The target was aspartate dehydrogenase from Clostridia.

Target sequence: MAFFKKVPAVSYDPATQEPAVRRSICTGEMTVGFIDRRTGQFHDLRRVDGPKELEEFRKSVGGAEIKTIY

Starting nanobody, numbered sequentially like the target: DVQLVESGGGLVQAGGSLRLSCAASGFTFSSYIMYWGRQAPGKGREWVSGIYTDGSDTAYASSVKGRFTISRDNAKNTLYLQMNNLKPEDTALYYCVKPKNAGDQGVDPESDLAYWGQGTQVTVSS

Predicted complex (target, then binder):
């Protein structure tokens, strides 16, 4: 039974993955996903269109800090 | 190896208070939502409370809301449960619970997708 009735959870392994948002300097477009800690490669999950959707991603990863990359 | 060690249980009269602690090791404590669960005699396990990785959001079972407060200290890898106004129906073995993966939000307490500690006994007399 899910105790937090908010956005659907996104499972990840913090030993190998870091939650992140990539922000376009030119357009301000934001894409959320995970950085592979060993390679530095960003693996996108989806585009987000504002602070509300970014906060929903933060909640989906359990309130973890979201690193910004460009 | 994941280790979860609960302490602070005991015998207390109804209306009393206890503070439970859970020492965590073997994983990045600060990256996981953490929970307290309990199992009363002759009953199944139930979720009691949960807390986000940074403490920014908390959740409680309706039976304990307003009486129990979950907290965490990520620098000490420790989870806490302050239990106030205890009732005989709170008598149970209390467990610290870690979800299998970060981001997991306690989908099913009967699932083997979570790690439960050994438990600390709380007994509330009337």
């Amino acid at each position: 039974m899910a105790f937090f009735k908010k956005v659907p959870a996104v499972s990840y392994d913090p030993a190998t993955q870091e939650p992140a948002v990539r922000r376009s300097i030119c357009t301000g477009e934001m894409t959320v996903g995970f950085i592979d800690r060993r390679t530095g490669q960003f693996h996108d999950l989806r585009r987000v269109d504002g602070p509300k959707e970014l906060e929903e991603f933060r909640k989906s990863v359990g309130g973890a800090e979201i690193k910004t990359i460009y | 190896d994941v280790q979860l060690v609960e302490s602070g249980g005991g015998l207390v009269q109804a209306g009393g208070s206890l503070r439970l602690s859970c020492a965590a090791s073997g994983f990045t404590f600060s990256s996981y939502i953490m929970y307290w669960g309990r199992q009363a005699p002759g009953k199944g396990r139930e979720w009691v409370s949960g807390i986000y990785t940074d403490g920014s959001d908390t959740a409680y079972a309706s039976s304990v809301k307003g009486r129990f407060t979950i907290s965490r200290d990520n620098a000490k890898n420790t989870l806490y449960l302050q239990m106030n106004n205890l009732k005989p129906e709170d008598t149970a073995l209390y467990y610290c619970v870690k979800p299998k993966n970060a981001g997991d939000q306690g989908v099913d307490p009967e699932s083997d997708l979570a790690y439960w500690g050994q438990g600390t006994q709380v007994t509330v007399s009337s």

All structures here were modelled, and every reported effect on binding came from computation rather than experiment.

## Variant 1

D57K/N101K/Q105R was predicted to be harmful. In the starting binder, CDR2 residue D57 lay against target F4 and formed a salt bridge with target K6. In CDR3, N101 touched target S11, while Q105 touched target A9 and hydrogen-bonded to the target's K59 backbone. Added positive charge may have suited this lysine-bearing surface poorly, but the variant could not be placed reliably.

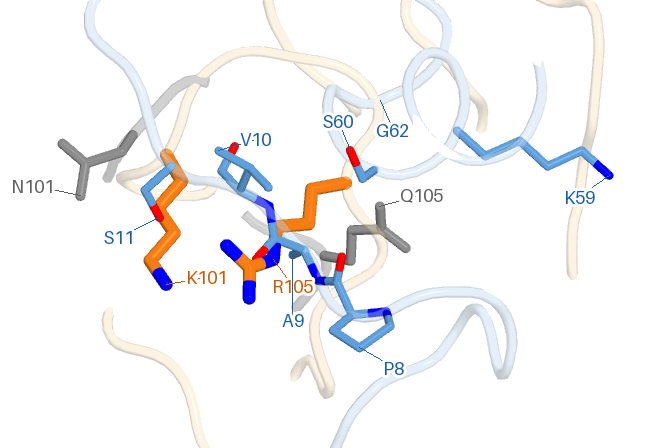
Q105R and N101K, overlaid on the earlier pose near target A9, S11 and K59, with old side chains gray, new ones orange and target residues blue. Here and below, any dashes link polar atoms that lie close in one sampled model; some don't hold up in repeat predictions, and the text doesn't count them.

## Variant 2

With S31A/Q105R, predicted affinity decreased. CDR1 residue S31 had rested against target P14, and its swap removed a hydroxyl, while the other lengthened and charged position 105. The pose was too uncertain to blame either.

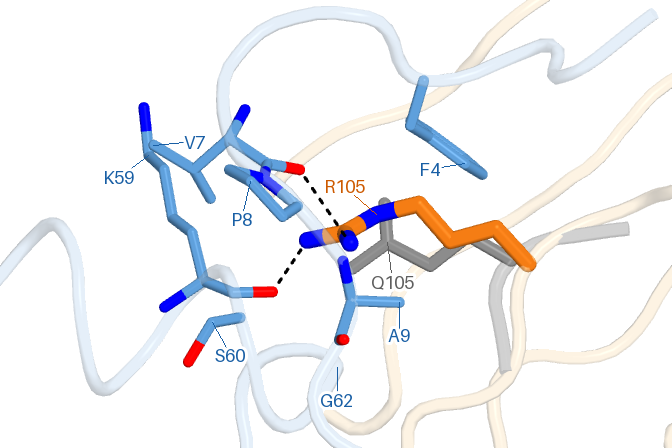
Q105R near target F4, A9, K59 and S60.

## Variant 3

The modelled interface deteriorated with Y32V/S56N/N101P. The binder's Y32 had covered target P14, and S56 in CDR2 had grazed target R58. Losing the aromatic ring or constraining CDR3 with proline could have mattered, though no dependable pose emerged.

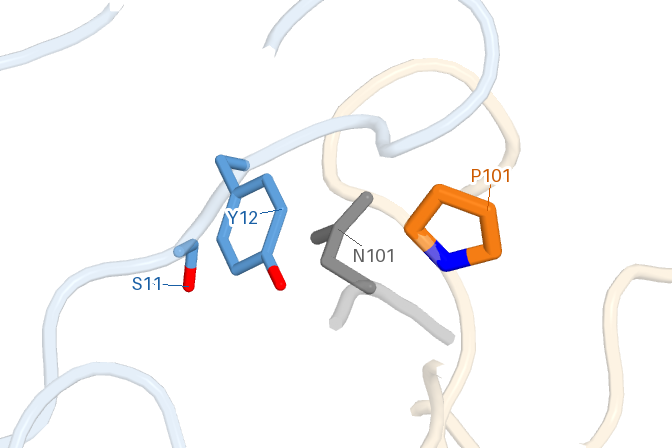
N101P, overlaid on the earlier pose beside target S11 and Y12.

## Variant 4

D57K/Q105R was predicted to impair binding. Binder N101 was left intact this time, so its swap was not needed for a loss. Lysine at 57 could not pair with target K6 as aspartate had, but the new contacts remained unresolved.

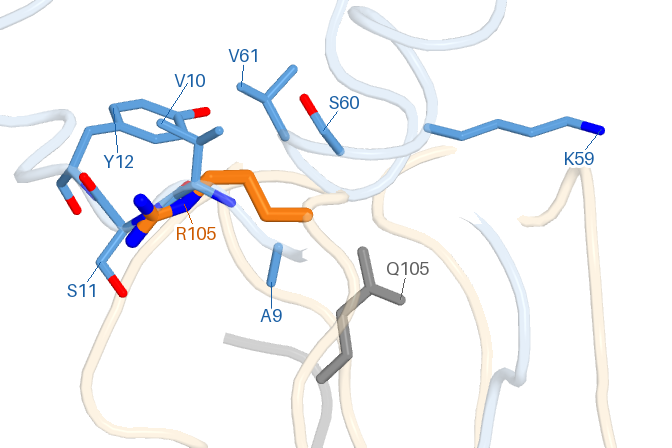
Q105R, overlaid on the earlier pose near target A9, K59 and S60.

## Variant 5

Predicted affinity fell with Y35M/G50T/D54F. The swaps removed a CDR1 ring lying against target F3 and F4, added bulk beside the same pair, and eliminated the binder's D54 salt bridge to target R58. Any could have contributed, and the placement was unreliable.

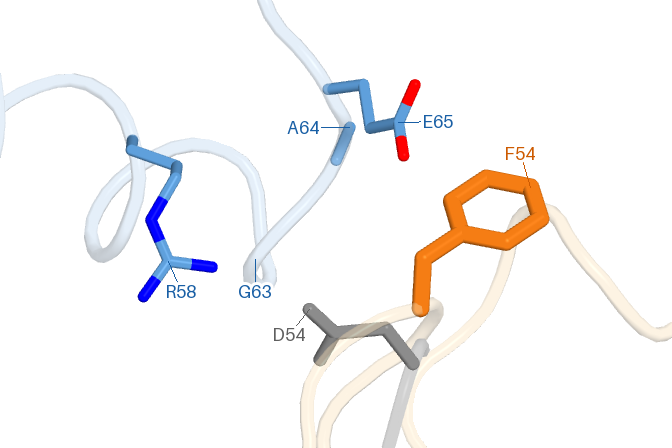
D54F near target R58, G63 and A64.

## Variant 6

Y35F/Y52H/A102I was predicted to be harmful. Binder Y52 had spanned target F4, K59, G62 and G63, while A102 sat against target Y12 and P14, backbone-bonded to Y12. A smaller ring at 52 or a branched residue at 102 might have fitted poorly, but no trustworthy pose showed this.

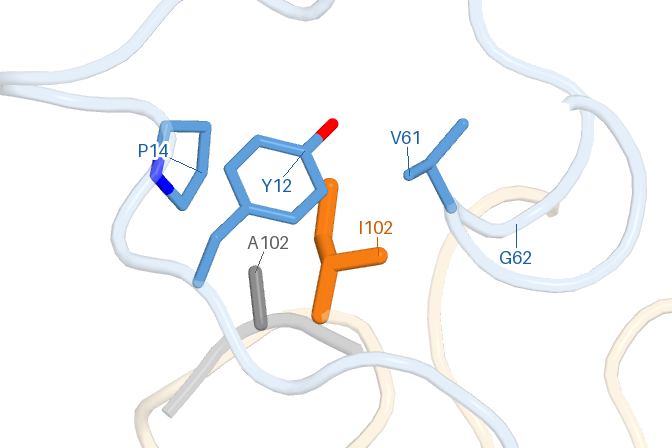
A102I beside target Y12 and P14.

## Variant 7

T53A/D57K/Q105R was predicted to improve binding greatly and became the incumbent. In CDR2, A53 kept the backbone bond to target G62 and touched target A64, giving up threonine's additional hydrogen bonds to G62 and G63. Binder R105 reached target F4 and A9 and bonded to the K59 and S60 backbone. Binder K57 still touched F4 but sat near the like charge of K59.

Only T53A separated this design from variant 4, so it made the difference in this background. The smaller side chain perhaps let CDR2 settle better, since binder D54 now also touched target G63.

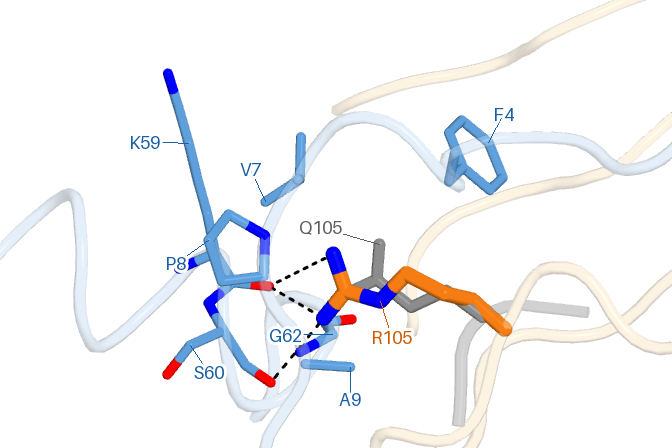
Q105R among target F4, A9, K59 and S60.

## Variant 8

With Y52V/A53H, the modelled interface deteriorated sharply. Valine probably could not reproduce tyrosine's broad contact, and histidine may have crowded the target's G62–A64 loop. Both explanations remained tentative without a reliable pose.

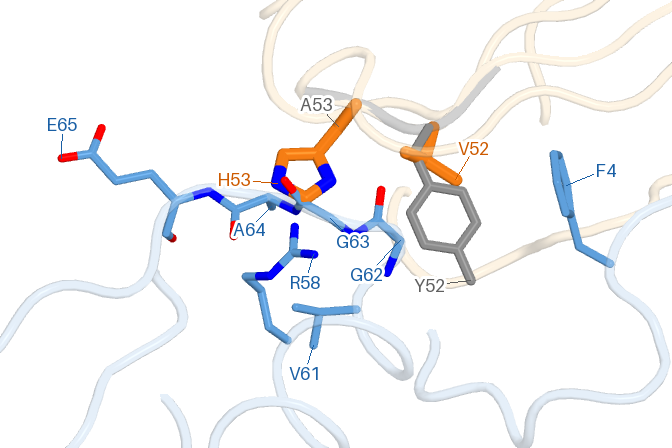
Y52V and A53H, overlaid on the earlier pose near target F4, G62, G63 and A64.

## Variant 9

A53Y/A102N was predicted to be very harmful. Both alanines had formed backbone bonds to the target, at G62 and Y12 respectively. Such close approaches plausibly left little room for larger side chains, although the variant's placement was uncertain.

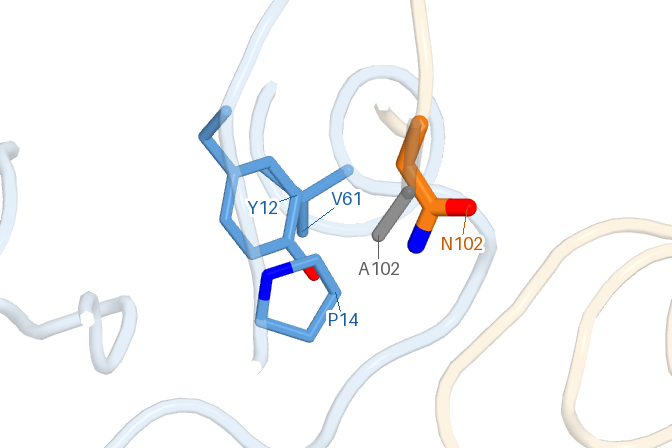
A102N near target Y12, P14 and V61.

## Variant 10

Predicted affinity increased with S31A/A114L, and both swaps were carried forward. Binder A31 touched target P14 as serine had, offering a methyl to the nonpolar ring. CDR3 position 114 made no consistent target contact before or after. Binder R105 gained a bond to the target's V7 backbone, but the contacts did not reveal which swap helped.

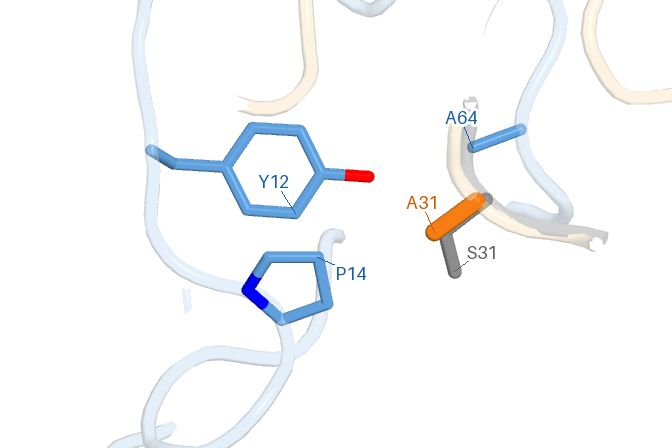
S31A near target Y12, P14 and A64.

## Variant 11

K57E/R105Q was predicted to be helpful and became the incumbent. Binder E57 formed a salt bridge with target K59, replacing a like-charge encounter. Restored Q105 touched target F4 and A9 and kept the K59 backbone bond, though it lost arginine's bonds to F4, V7 and S60. Binder Y52 also gained a bond to the K59 backbone. The charge reversal was a plausible cause, but was not tested alone.

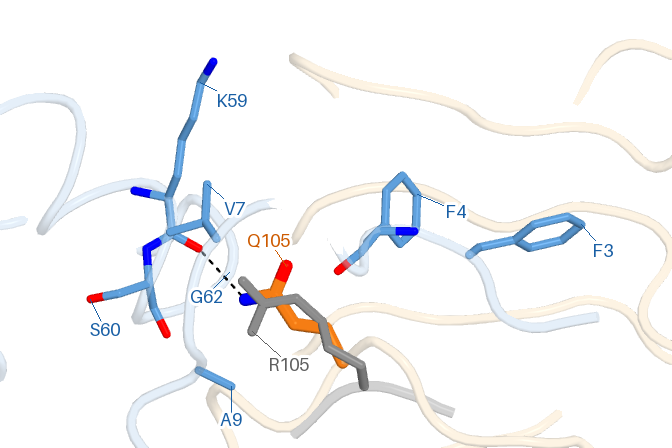
R105Q near target F4, V7, A9, K59 and S60.

## Variant 12

A53G/G103F/Q105R was predicted to impair binding severely. Binder G53 kept its bond to target G62, and R105 its bond to K59. In CDR3, G103 had skimmed target A9, V10, Y12 and S60–G62, whereas phenylalanine pressed against A9 and V10. The binder's A102 lost its backbone bond to target Y12, suggesting that the loop had been displaced.

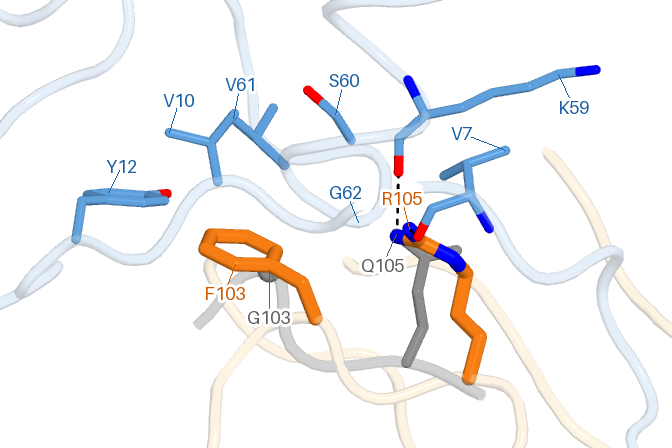
Q105R and G103F near target V10, Y12, K59 and S60.

## Variant 13

A31L/A59K brought a large decrease in predicted affinity. Binder L31 still touched target P14, and the new lysine in CDR2 still touched target F3 and F4. However, hydrogen bonds from binder Y52 to the target's K59 backbone and from binder G106 to F3 disappeared. The larger residues may have shifted the fit.

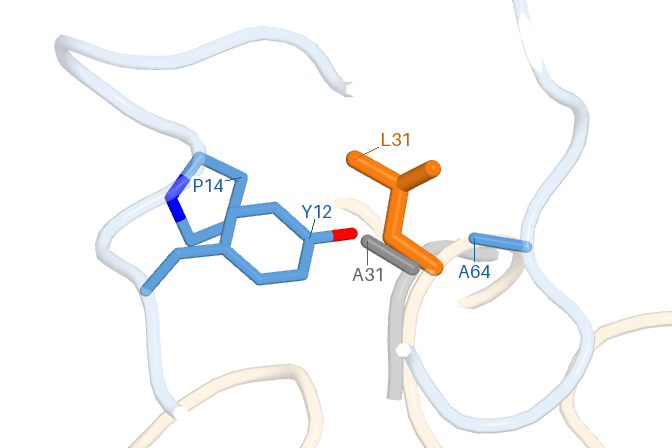
A31L near target Y12, P14 and A64.

## Variant 14

The modelled interface deteriorated markedly with E57L/D104H/G106I. Binder L57 touched target F4 but gave up the K59 salt bridge. In CDR3, H104 touched target S11 without aspartate's hydrogen bond, and I106 lost glycine's backbone bond to target F3. Simple surface contact apparently did not repay these polar losses.

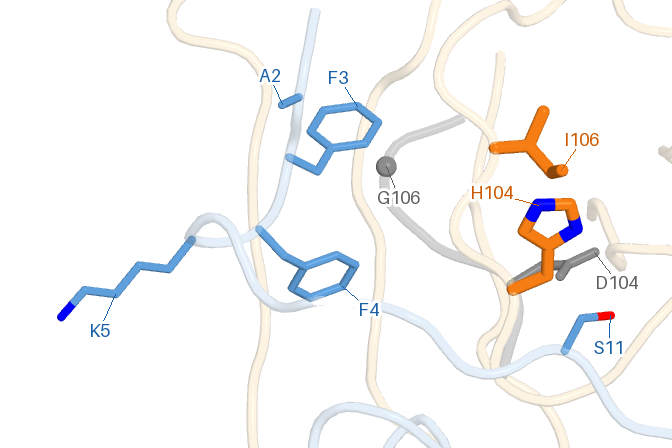
D104H and G106I near target F3, F4 and S11.

## Variant 15

A59M/Q105M was predicted to be strongly harmful. Binder M59 retained contact with target F3 and F4. M105 lay against target K59 and S60, but lacked the amide that could bond to the K59 backbone. As in variant 13, which also enlarged binder position 59, the Y52 and G106 hydrogen bonds were lost.

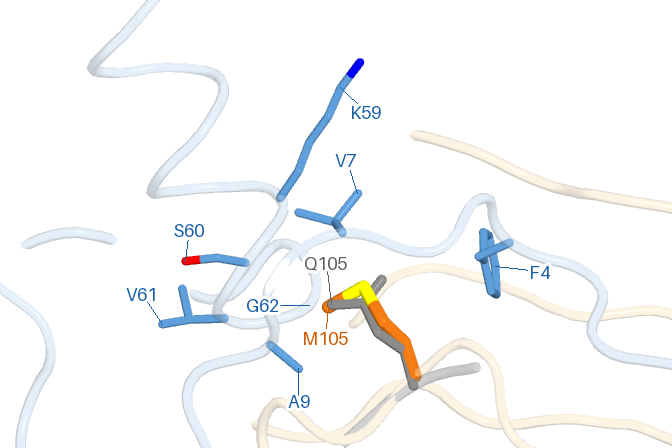
Q105M near target F4, A9, K59 and S60.

## Variant 16

Predicted affinity decreased with A53T/E57D. Binder T53 added hydrogen bonds along the target's G62–A64 backbone, but binder D54 lost contact with G63. D57 merely brushed target F4, and was perhaps too short to keep the K59 salt bridge. Extra hydrogen bonds thus did not ensure a better prediction.

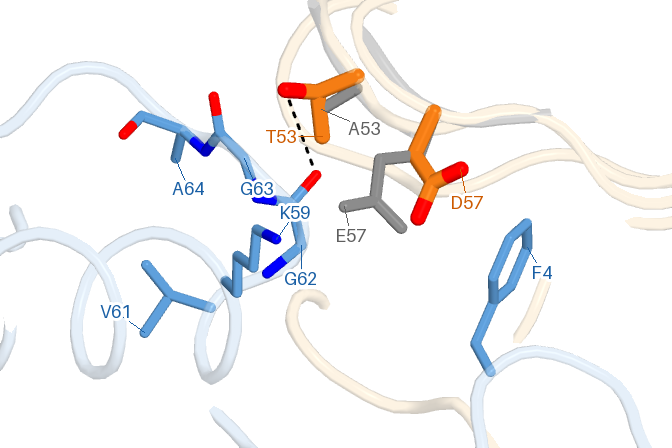
A53T and E57D near target F4, K59, G62, G63 and A64.

## Variant 17

G50D/I51T/S56N, all in CDR2, was predicted to impair binding greatly. Binder D50 put a carboxylate against target F4, a poor chemical match. T51 lost isoleucine's faint F4 contact, and N56 lost the hydrogen bond that serine made to target R58 in the incumbent. Binder E57 gained a salt bridge to R58 but also neared the like charge of target E55.

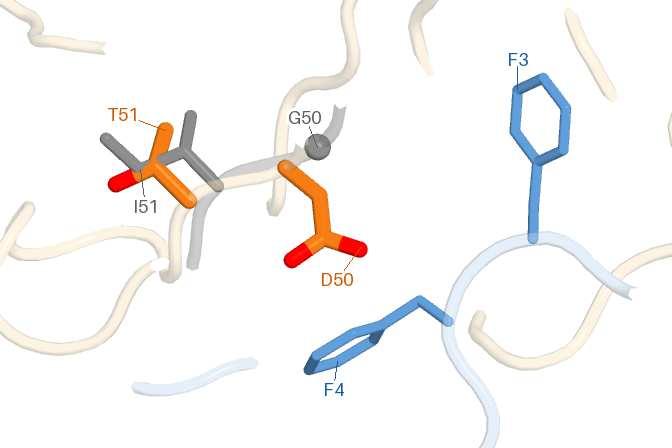
G50D and I51T beside target F3 and F4.

## Variant 18

With S56W/N101H, predicted affinity dropped steeply. Binder W56 lost the bond to target R58 and found no lasting replacement, while H101 only grazed target S11. Binder Y52 also lost its hydrogen bond. Neither ring appeared to substitute for the smaller polar residue.

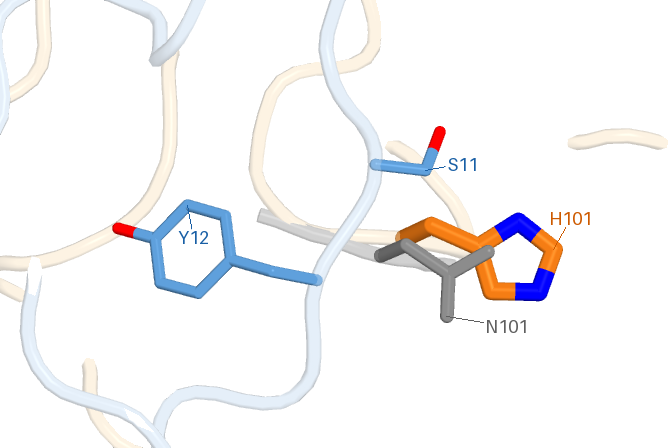
N101H beside target S11 and Y12.

## Variant 19

G103F/G106A was predicted to be very harmful. Binder F103 contacted target A9 and S60–G62, but A106 lost the backbone bond to target F3. Binder Q105 lost target A9 and exchanged its K59 backbone bond for one to F4. CDR3 may have needed its glycines to lie close to the target.

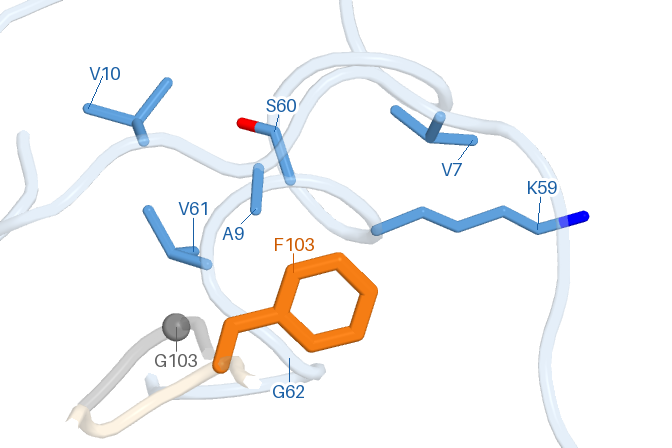
G103F near target A9, S60, V61 and G62.

## What the predictions favored

The best design overall was variant 11, carrying S31A/T53A/D57E/A114L relative to the start. It was predicted to bind far better, with a confidently modelled interface.

Final sequence: DVQLVESGGGLVQAGGSLRLSCAASGFTFSAYIMYWGRQAPGKGREWVSGIYADGSETAYASSVKGRFTISRDNAKNTLYLQMNNLKPEDTALYYCVKPKNAGDQGVDPESDLLYWGQGTQVTVSS

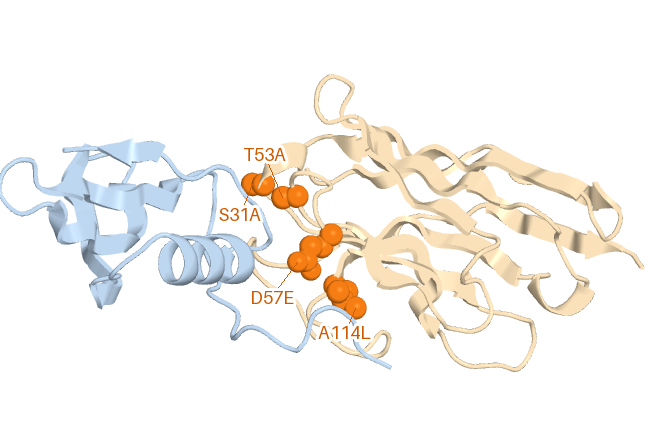
The final complex, with the target pale blue, the binder pale orange and side chains differing from the start as orange spheres.

The predictions favored an aromatic and nonpolar surface against target F3 and F4, supplied by binder I33, Y35, framework W47, Y52 and a small A59. Target P14 was covered by binder A31, Y32 and A102. Target R58 and K59 suited acidic or hydrogen-bonding partners, namely binder D54, S56 and E57, with Y52 and Q105 bonding to the K59 backbone. Binder N101 and D104 provided polar partners for target S11.

Close backbone approaches favored small residues: binder A53 at target G62, A102 at Y12 and G106 at F3, with glycine also at 103. Alanine at 53 had the clearest support, since most other preferences were inferred from combined swaps. The predictions argued against bulk at these tight positions, charge pressed against the phenylalanines, positive charge beside target K59, and trading the polar contacts of binder positions 54, 56, 57, 104 and 105 for hydrophobic surface.